Designing a minibinder against a DinB family protein

The target was a DinB family protein from Dyadobacter, possibly one domain of it: MEKEIFVEMVLAAWNKYLEQLDDFFDDLPDDDFDLEVYPGKNRVRYIIGHLTAVNDGILALLGSREPLYPELADEFLIKSYRTGNSEHSIYDLRIYWRNVNRTLTTYFSTMPLSEWFEKNANISDEDFLRDPHCNKLNIVLTKTHHLVYHLGQLTLLNSRIRNLASRN

The starting design was a minibinder of 65 residues: MSAFDRILEFARKGLKKFKKKPKDDDDDDDDEDEVRRRILRAIAKAYKKGELTPSEFFKLYDYVV

A model of the two together, with the target as the first chain:
């Protein structure tokens, strides 16, 4: 019972912020994905690609399956966000975002309760004995913080877009 | 001996001296950031050479970032 509530709390937070990101990306016109969230900072196209690549990696961290789109790593995890050339259209990035998150949501819904408290794939058995909170549920908790960080960046842009639209 | 094992050990040794500290950050953590960038370059190099599977890449990436 206590373990069930912990899982529910973590997954509820994940779903809440994922839905807010979904709403932001769904409501933003494709042309606005080239906007920087603040002058000299990340573009929206980088953020959706980066979030997609990181979320895709959760599949590997949980031991579920290989990432769906390993080709995103080069542009969105390895390379600088400032490159002028992108290998992926906004149309494709929206598809990758939706497919990765749908796959994660399905996988989370099928994971047995006890499995959430097993060690994650990137920690040794010895380190897990010392630090048993480094489990699969903690992966989702940690990655929820990652969602919130980038949502904060996008919130700054949302205010700027509103201000620009009101001046017309 | 695997590229995954070598890079993981490299990362563990490189990050060992940077214990978890409060979010009260000071800009004197530039040394830690440089160590993380060196490790990320090693991960990226091994991945592009085909020495890491996608899953191995993400496990190392998550450990470092």
């Amino acid at each position: 019972m206590e373990k069930e509530i912990f899982v529910e709390m973590v997954l509820a937070a994940w779903n809440k912020y994922l839905e807010q990101l979904d709403d932001f990306f769904d409501d933003l016109p494709d042309d606005d994905f080239d906007l920087e969230v603040y002058p000299g900072k990340n573009r929206v196209r980088y953020i959706i690609g980066h979030l997609t690549a990181v979320n895709d990696g959760i599949l590997a961290l949980l031991g579920s399956r290989e990432p769906l789109y390993p080709e995103l790593a080069d542009e969105f995890l390895i390379k600088s966000y400032r490159t002028g050339n992108s290998e992926h259209s906004i149309y494709d990035l929206r598809i990758y975002w939706r497919n990765v998150n749908r796959t994660l949501t399905t996988y989370f819904s099928t994971m047995p309760l006890s499995e959430w408290f097993e060690k994650n794939a990137n920690i040794s058995d010895e380190d897990f004995l010392r630090d048993p909170h480094c489990n699969k549920l903690n992966i989702v908790l940690t990655k929820t913080h990652h969602l919130v960080y980038h949502l904060g960046q996008l919130t700054l842009l949302n205010s700027r877009i509103r201000n620009l639209a009101s001046r017309n | 001996m695997s590229a995954f094992d070598r890079i993981l050990e490299f990362a563990r040794k490189g990050l060992k001296k940077f214990k978890k500290k409060p979010k009260d950050d000071d800009d004197d953590d530039d040394d830690e950031d440089e160590v993380r960038r060196r490790i990320l370059r090693a991960i990226a190099k091994a991945y592009k050479k085909g020495e890491l599977t996608p899953s191995e890449f993400f496990k190392l990436y998550d450990y470092v970032v």

The site combined a largely nonpolar patch (target G57, L61, P67, P70, A73, L77 and I78) with polar and charged residues (target E66, D74, N122 and K143). Binder helix 3 laid P54, F57, F58 and Y61 on the patch, while its S55 hydrogen-bonded to target E66 and its D62 paired with target K143. From binder helix 2, A44 rested on target I78 and K48 formed a salt bridge with target D74. All structures and effects on binding described here were computed, not measured in a laboratory.

The first mutant carried P54Y and F58N in binder helix 3 and was predicted to bind much more weakly than the start. The proline had rested on target P67 and P70, and the phenylalanine on target G57, P67 and L77. No reliable binding arrangement emerged, so there were no new contacts to interpret, although asparagine would be expected to cover a nonpolar surface poorly. The start remained the running best.

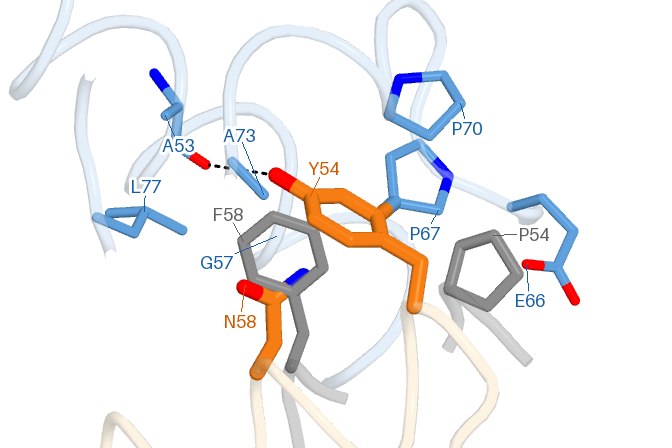
Binder mutations P54Y and F58N, with old side chains in gray, new ones in orange, and target residues including G57, P67, P70 and L77 in blue. The close-ups each come from a single predicted structure, whose polar contacts are dashed; only those that persist from model to model count as bonds in the text.

Together, P54S, E56Q and F58Y in helix 3 were predicted to strengthen binding. Binder Y58 kept the phenylalanine's partners and also reached target A60 and L61. Binder S54 gave up target P70 but hydrogen-bonded to target E66, which binder S55 released as the binder shifted, and binder Q56 only grazed target N122. Broader coverage by the ring may have helped, but no mutation was tested alone. This mutant became the running best.

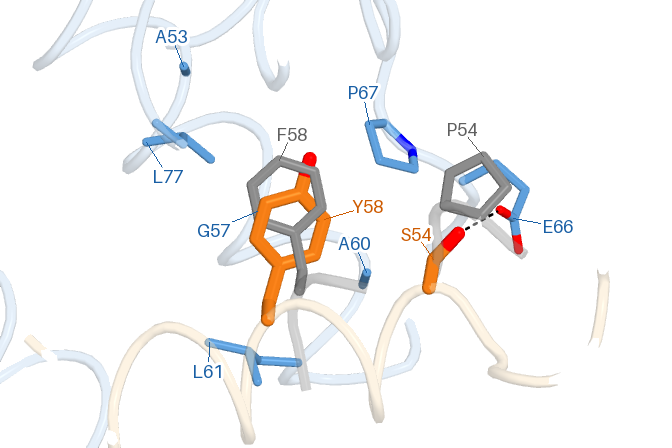
Binder F58Y and P54S with target G57, A60, L61, E66, P67 and L77.

With F4L in helix 1, D26Y and L40I in helix 2, and S55V in helix 3, predicted affinity decreased sharply. Lacking a hydroxyl, binder V55 lost the serine's hydrogen bond to target N122. The binder moved, bringing its Y26 onto target Y149 and its I40 onto target I78. These added contacts apparently did not compensate, and the mutant was dropped.

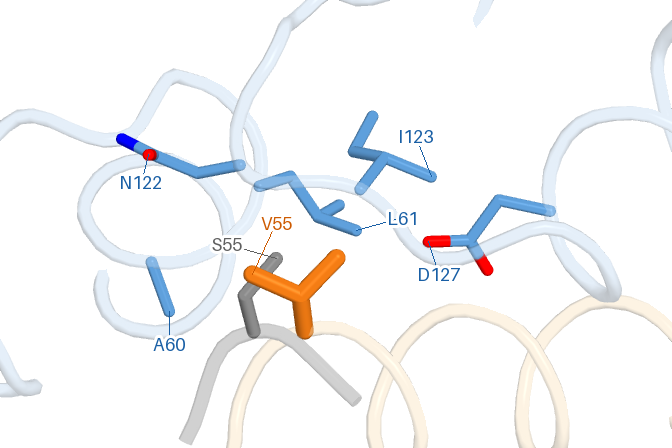
Binder S55V beside target A60, L61 and N122.

A mutant combining K48R in helix 2 with S54Y, S55K and K59R in helix 3 was predicted to bind far more weakly and was discarded. Binder R48 made a salt bridge with target D74, and binder R59 bonded to the backbone of target N122. However, the two serines' hydrogen bonds to target E66 and N122 disappeared, and binder Y58 slid off target A60 and P67 toward V54. The bulky binder Y54 now covered those vacated residues and may have displaced it.

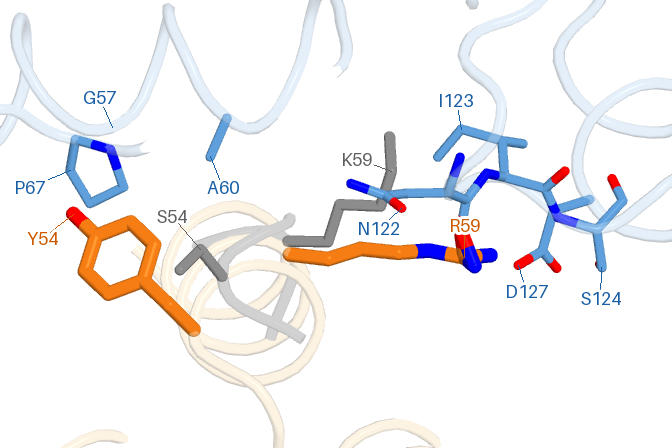
Binder S54Y and K59R with target G57, A60, P67 and N122.

D25S in the binder's loop, Y47N in helix 2 and S54N in helix 3 were predicted to diminish binding greatly, and none was kept. Binder N54 preserved the serine's hydrogen bond to target E66 and its contact with target P67, while the other two positions had no lasting partner before or after. The contacts did not explain this loss.

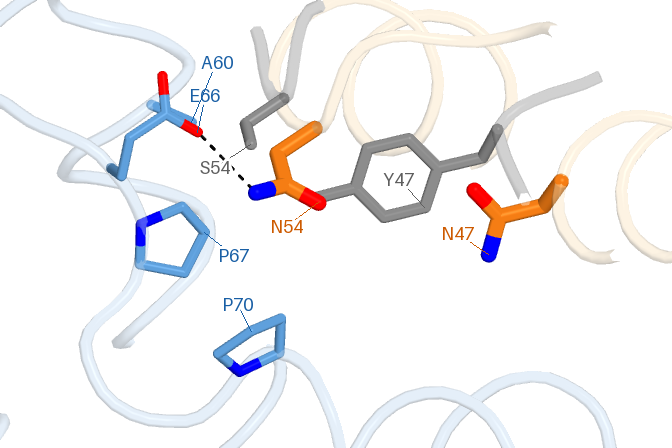
Binder S54N and Y47N near target A60, E66, P67 and P70.

Pairing D25L in the loop with D62Y in helix 3 was predicted to weaken binding severely. Binder D62 had formed a salt bridge with target K143, which an uncharged tyrosine could not reproduce, whereas binder D25 had made no stable contact. The lost charge pair was therefore the likelier cause, though the mutant could not be placed on the target with confidence. The running best stood.

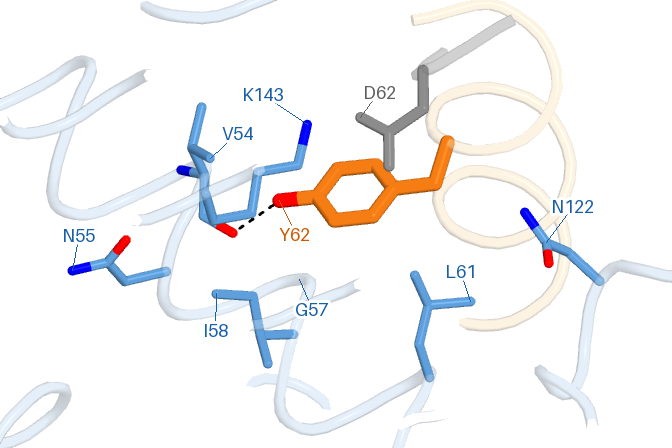
Binder D62Y among target V54, L61, N122 and K143.

After R37Q and A44V in helix 2, predicted affinity decreased steeply, and the pair was set aside. Binder Q37 brushed target I78, which the arginine had not engaged, and binder V44 lay against I78 as the alanine had. A branched valine may have fitted this close approach less well, and it favors helices less than alanine does, but no lost contact accounted for the result.

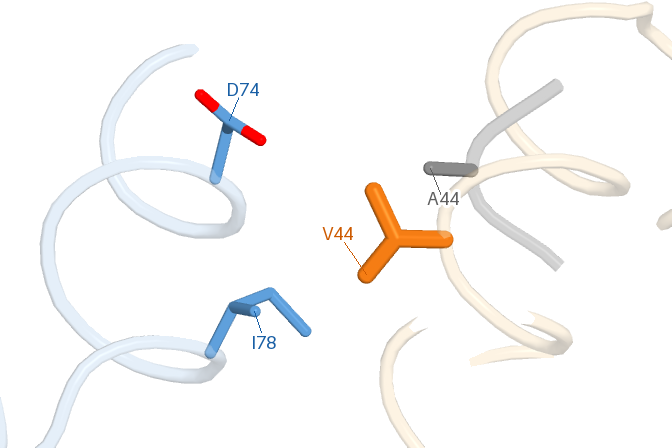
Binder A44V beside target D74 and I78.

The loop mutations D24H and D25R left predicted affinity about the same and were not adopted. Neither position held on to the target before or after, although the binder shifted. Removing two negative charges and adding a positive one seemed to matter little in this part of the loop.

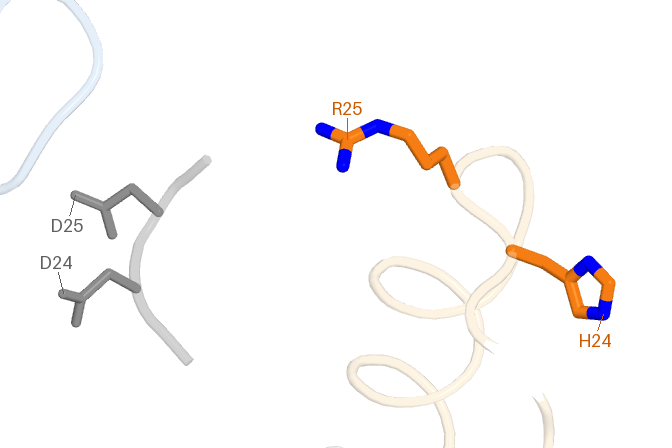
Binder D25R and D24H, with the old binder laid onto the new pose and no target residue near enough to draw.

The mutant with A3V in helix 1 and S54A, Y58Q and K59R in helix 3 was predicted to bind much more weakly. Binder A54 could not hydrogen-bond to target E66, and binder Q58 kept only target G57 of the tyrosine's partners. Binder Q58 and R59 did bond to the backbones of target A53 and A121, respectively, but these polar links were probably a poor trade for a ring spread over nonpolar surface. Nothing was carried forward.

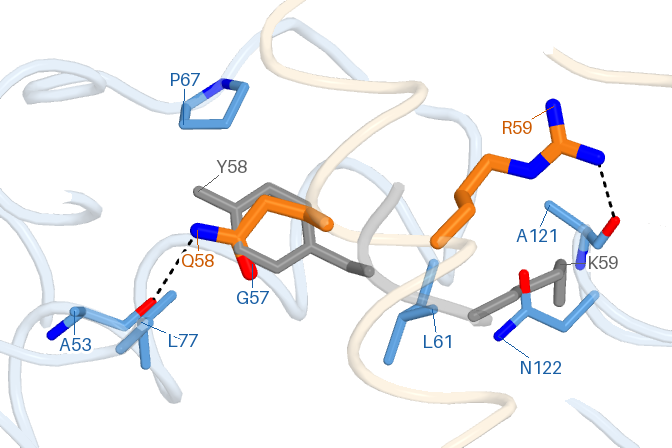
Binder Y58Q and K59R with target A53, G57, L77, A121 and N122.

F4L in helix 1, joined by Y58H, Y61W and D62M in helix 3, was predicted to diminish binding drastically and was rejected along with them. The set altered both binder tyrosines that lay on target L77 and removed the charge that paired with target K143. No dependable pose was found, and the loss could not be assigned to any one mutation.

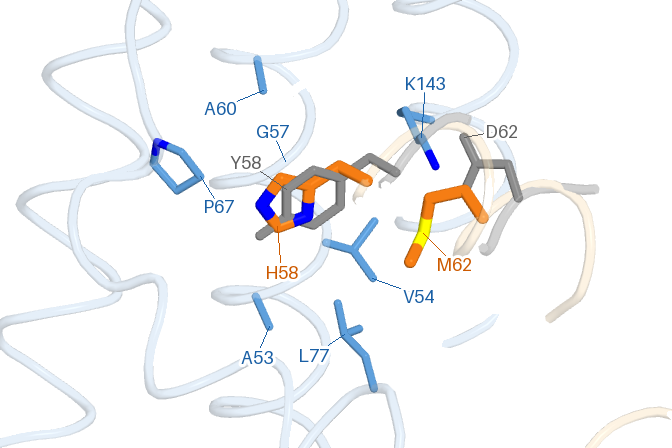
Binder Y58H and D62M laid onto the earlier design's pose, with target G57, A60, P67, L77 and K143.

When D25Q in the loop accompanied Q56V and Y58H in helix 3, predicted affinity decreased greatly. Binder H58 still touched target G57 and P67 but no longer A60, L61 or L77, suggesting that a smaller, more polar ring covered the patch inadequately. Binder V56 lost a faint contact with target N122, and target E66 switched from binder S54 back to S55. The running best was unchanged.

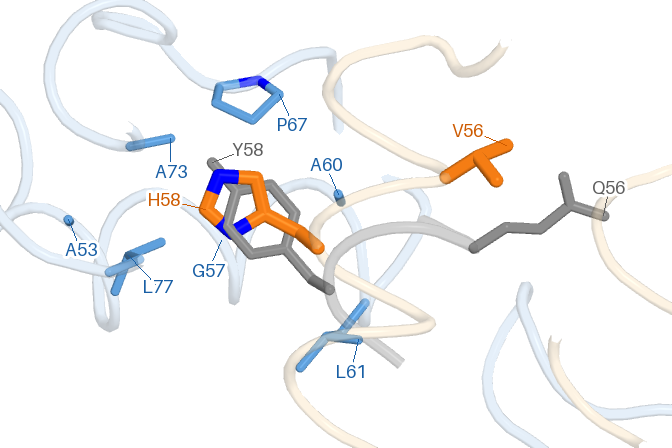
Binder Y58H and Q56V with target G57, A60, L61, P67 and L77.

F57L and Y58F in helix 3 were predicted to weaken binding, though less severely, and were not retained. Binder L57 kept target A73 but lost I78. Binder F58 left target A60 and L61 for A53, P70 and A73, and target E66 again returned to binder S55. The tyrosine's hydroxyl may thus have helped set the helix's position, but the smaller side chain at binder position 57 could also have caused the loss.

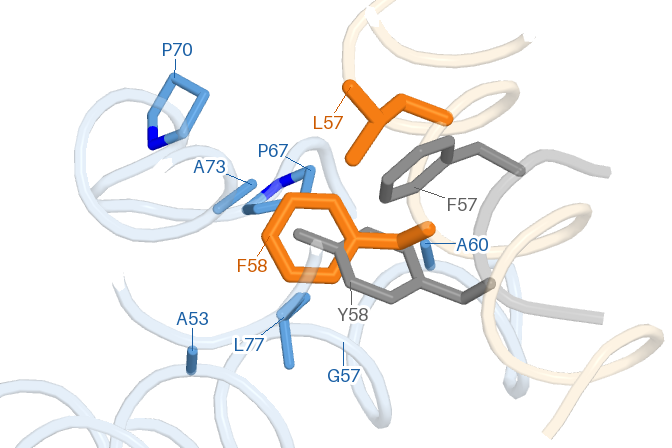
Binder Y58F and F57L among target A53, A60, P67, P70, A73 and L77.

With D24E and D25N in the loop and Y47W in helix 2, the binder was predicted to bind about as tightly as the running best, which stayed in place. None of these positions engaged the target consistently with either side chain, in keeping with the neutral result.

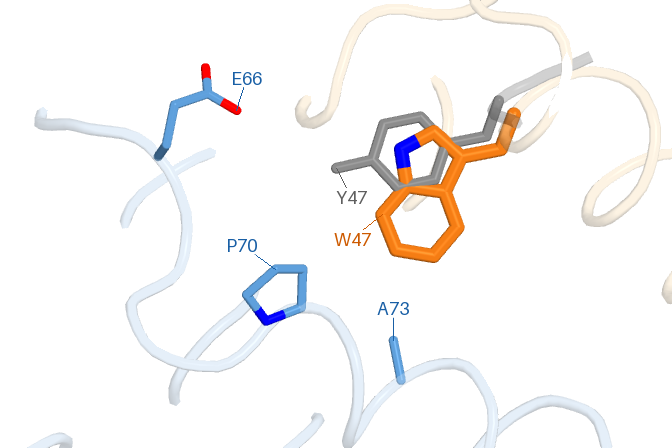
Binder Y47W near target E66, P70 and A73.

Combining R37F, A44Y and Y47E in helix 2 with Y58V in helix 3 was predicted to weaken binding greatly. The mutant had no trustworthy placement and was abandoned. Valine probably could not span the surface that binder Y58 had covered, and a tyrosine at binder position 44 may have crowded target I78, where an alanine had sufficed.

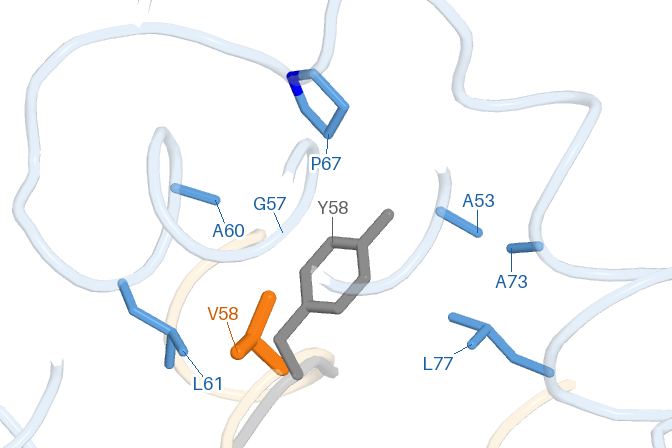
Binder Y58V with target G57, A60, L61, P67 and L77.

Y47W in helix 2 and K59F in helix 3 were predicted to boost binding, and both entered the running best. Binder K59 had only skimmed target L61 and N122, whereas the phenylalanine settled against N120, N122 and I123 in a target loop. Binder W47 still lacked a regular partner and had already appeared in a neutral mutant, so K59F probably supplied the gain. A rigid, flat ring plausibly suited this loop better than a flexible, charged chain.

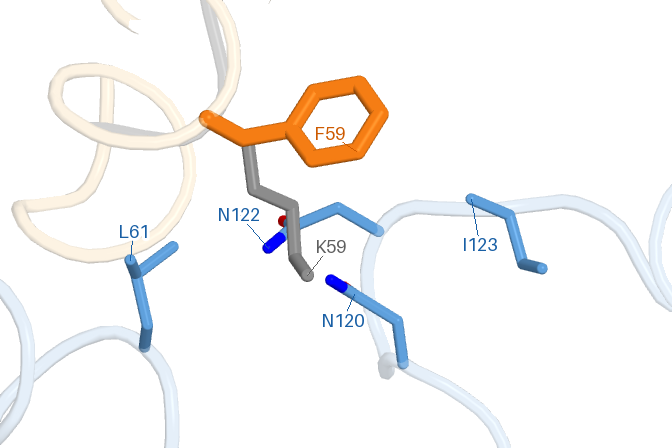
Binder K59F beside target L61, N120, N122 and I123.

On adding I7L in helix 1, P22S in the loop, and R37Q and A44S in helix 2, predicted affinity increased, and all four were kept. Binder Q37 gained a hydrogen bond to the backbone of target I78, binder S44 stayed against that isoleucine, and binder W47 now reached target P70. Binder positions 7 and 22 remained outside the interface. R37Q had fared badly alongside A44V, so its value may have depended on a small residue at position 44 or on the other mutations now present.

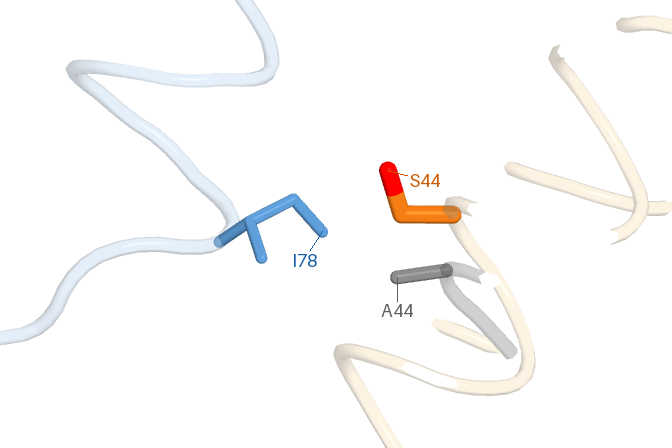
Binder A44S next to target I78.

E9A in helix 1 and Y63F in helix 3 were predicted to leave binding essentially unchanged and were not taken up. Neither position made a persistent target contact. A salt bridge appeared between binder R12 and target D127, but it brought no evident benefit.

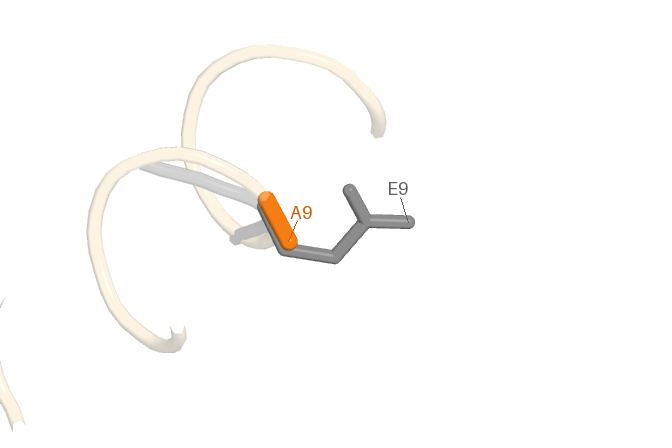
Binder E9A, with no target residue close enough to be shown.

The best design overall carried I7L, P22S, R37Q, A44S, Y47W, P54S, E56Q, F58Y and K59F. It was predicted to bind far more tightly than the start, through a confidently modelled interface. Its sequence was: MSAFDRLLEFARKGLKKFKKKSKDDDDDDDDEDEVRQRILRAISKAWKKGELTSSQFYFLYDYVV

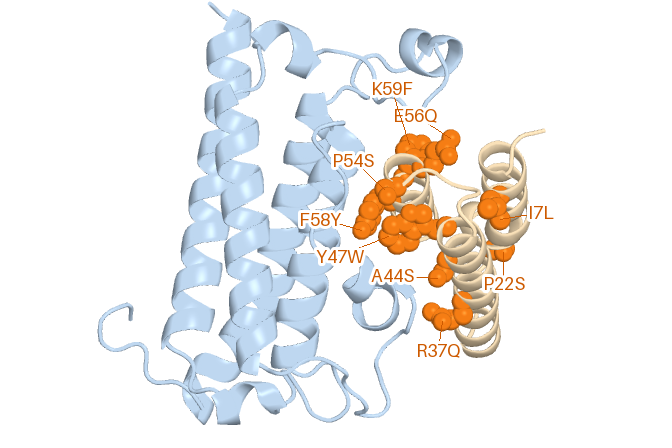
The whole final complex, with the target in pale blue, the binder in pale orange and side chains that differ from the start as orange spheres.

The predictions favored a binder whose helix 3 presented aromatic rings to this target. At the center was a tyrosine at binder position 58, covering target G57, A60, L61, P67 and L77. Around it, binder F57 lay on target A73 and I78, binder Y61 on target L77, and binder F59 on target N120, N122 and I123. Short polar side chains completed the face: binder S54 bonded to target E66, binder S55 to target N122 and the A60 backbone, and the acidic binder D62 paired with target K143.

On helix 2, the favored arrangement surrounded target I78 with a hydrogen-bonding Q37, a nonpolar L40 and a small S44 from the binder. Binder W47 covered target P70 and A73, and the positive binder K48 met target D74. The predictions argued against small or strongly polar replacements at binder position 58, giving up the serines at 54 and 55, bulk at 44, and losing the ring at 57 or the charge at 62. Because those mutations always came with others, each warning remained an inference.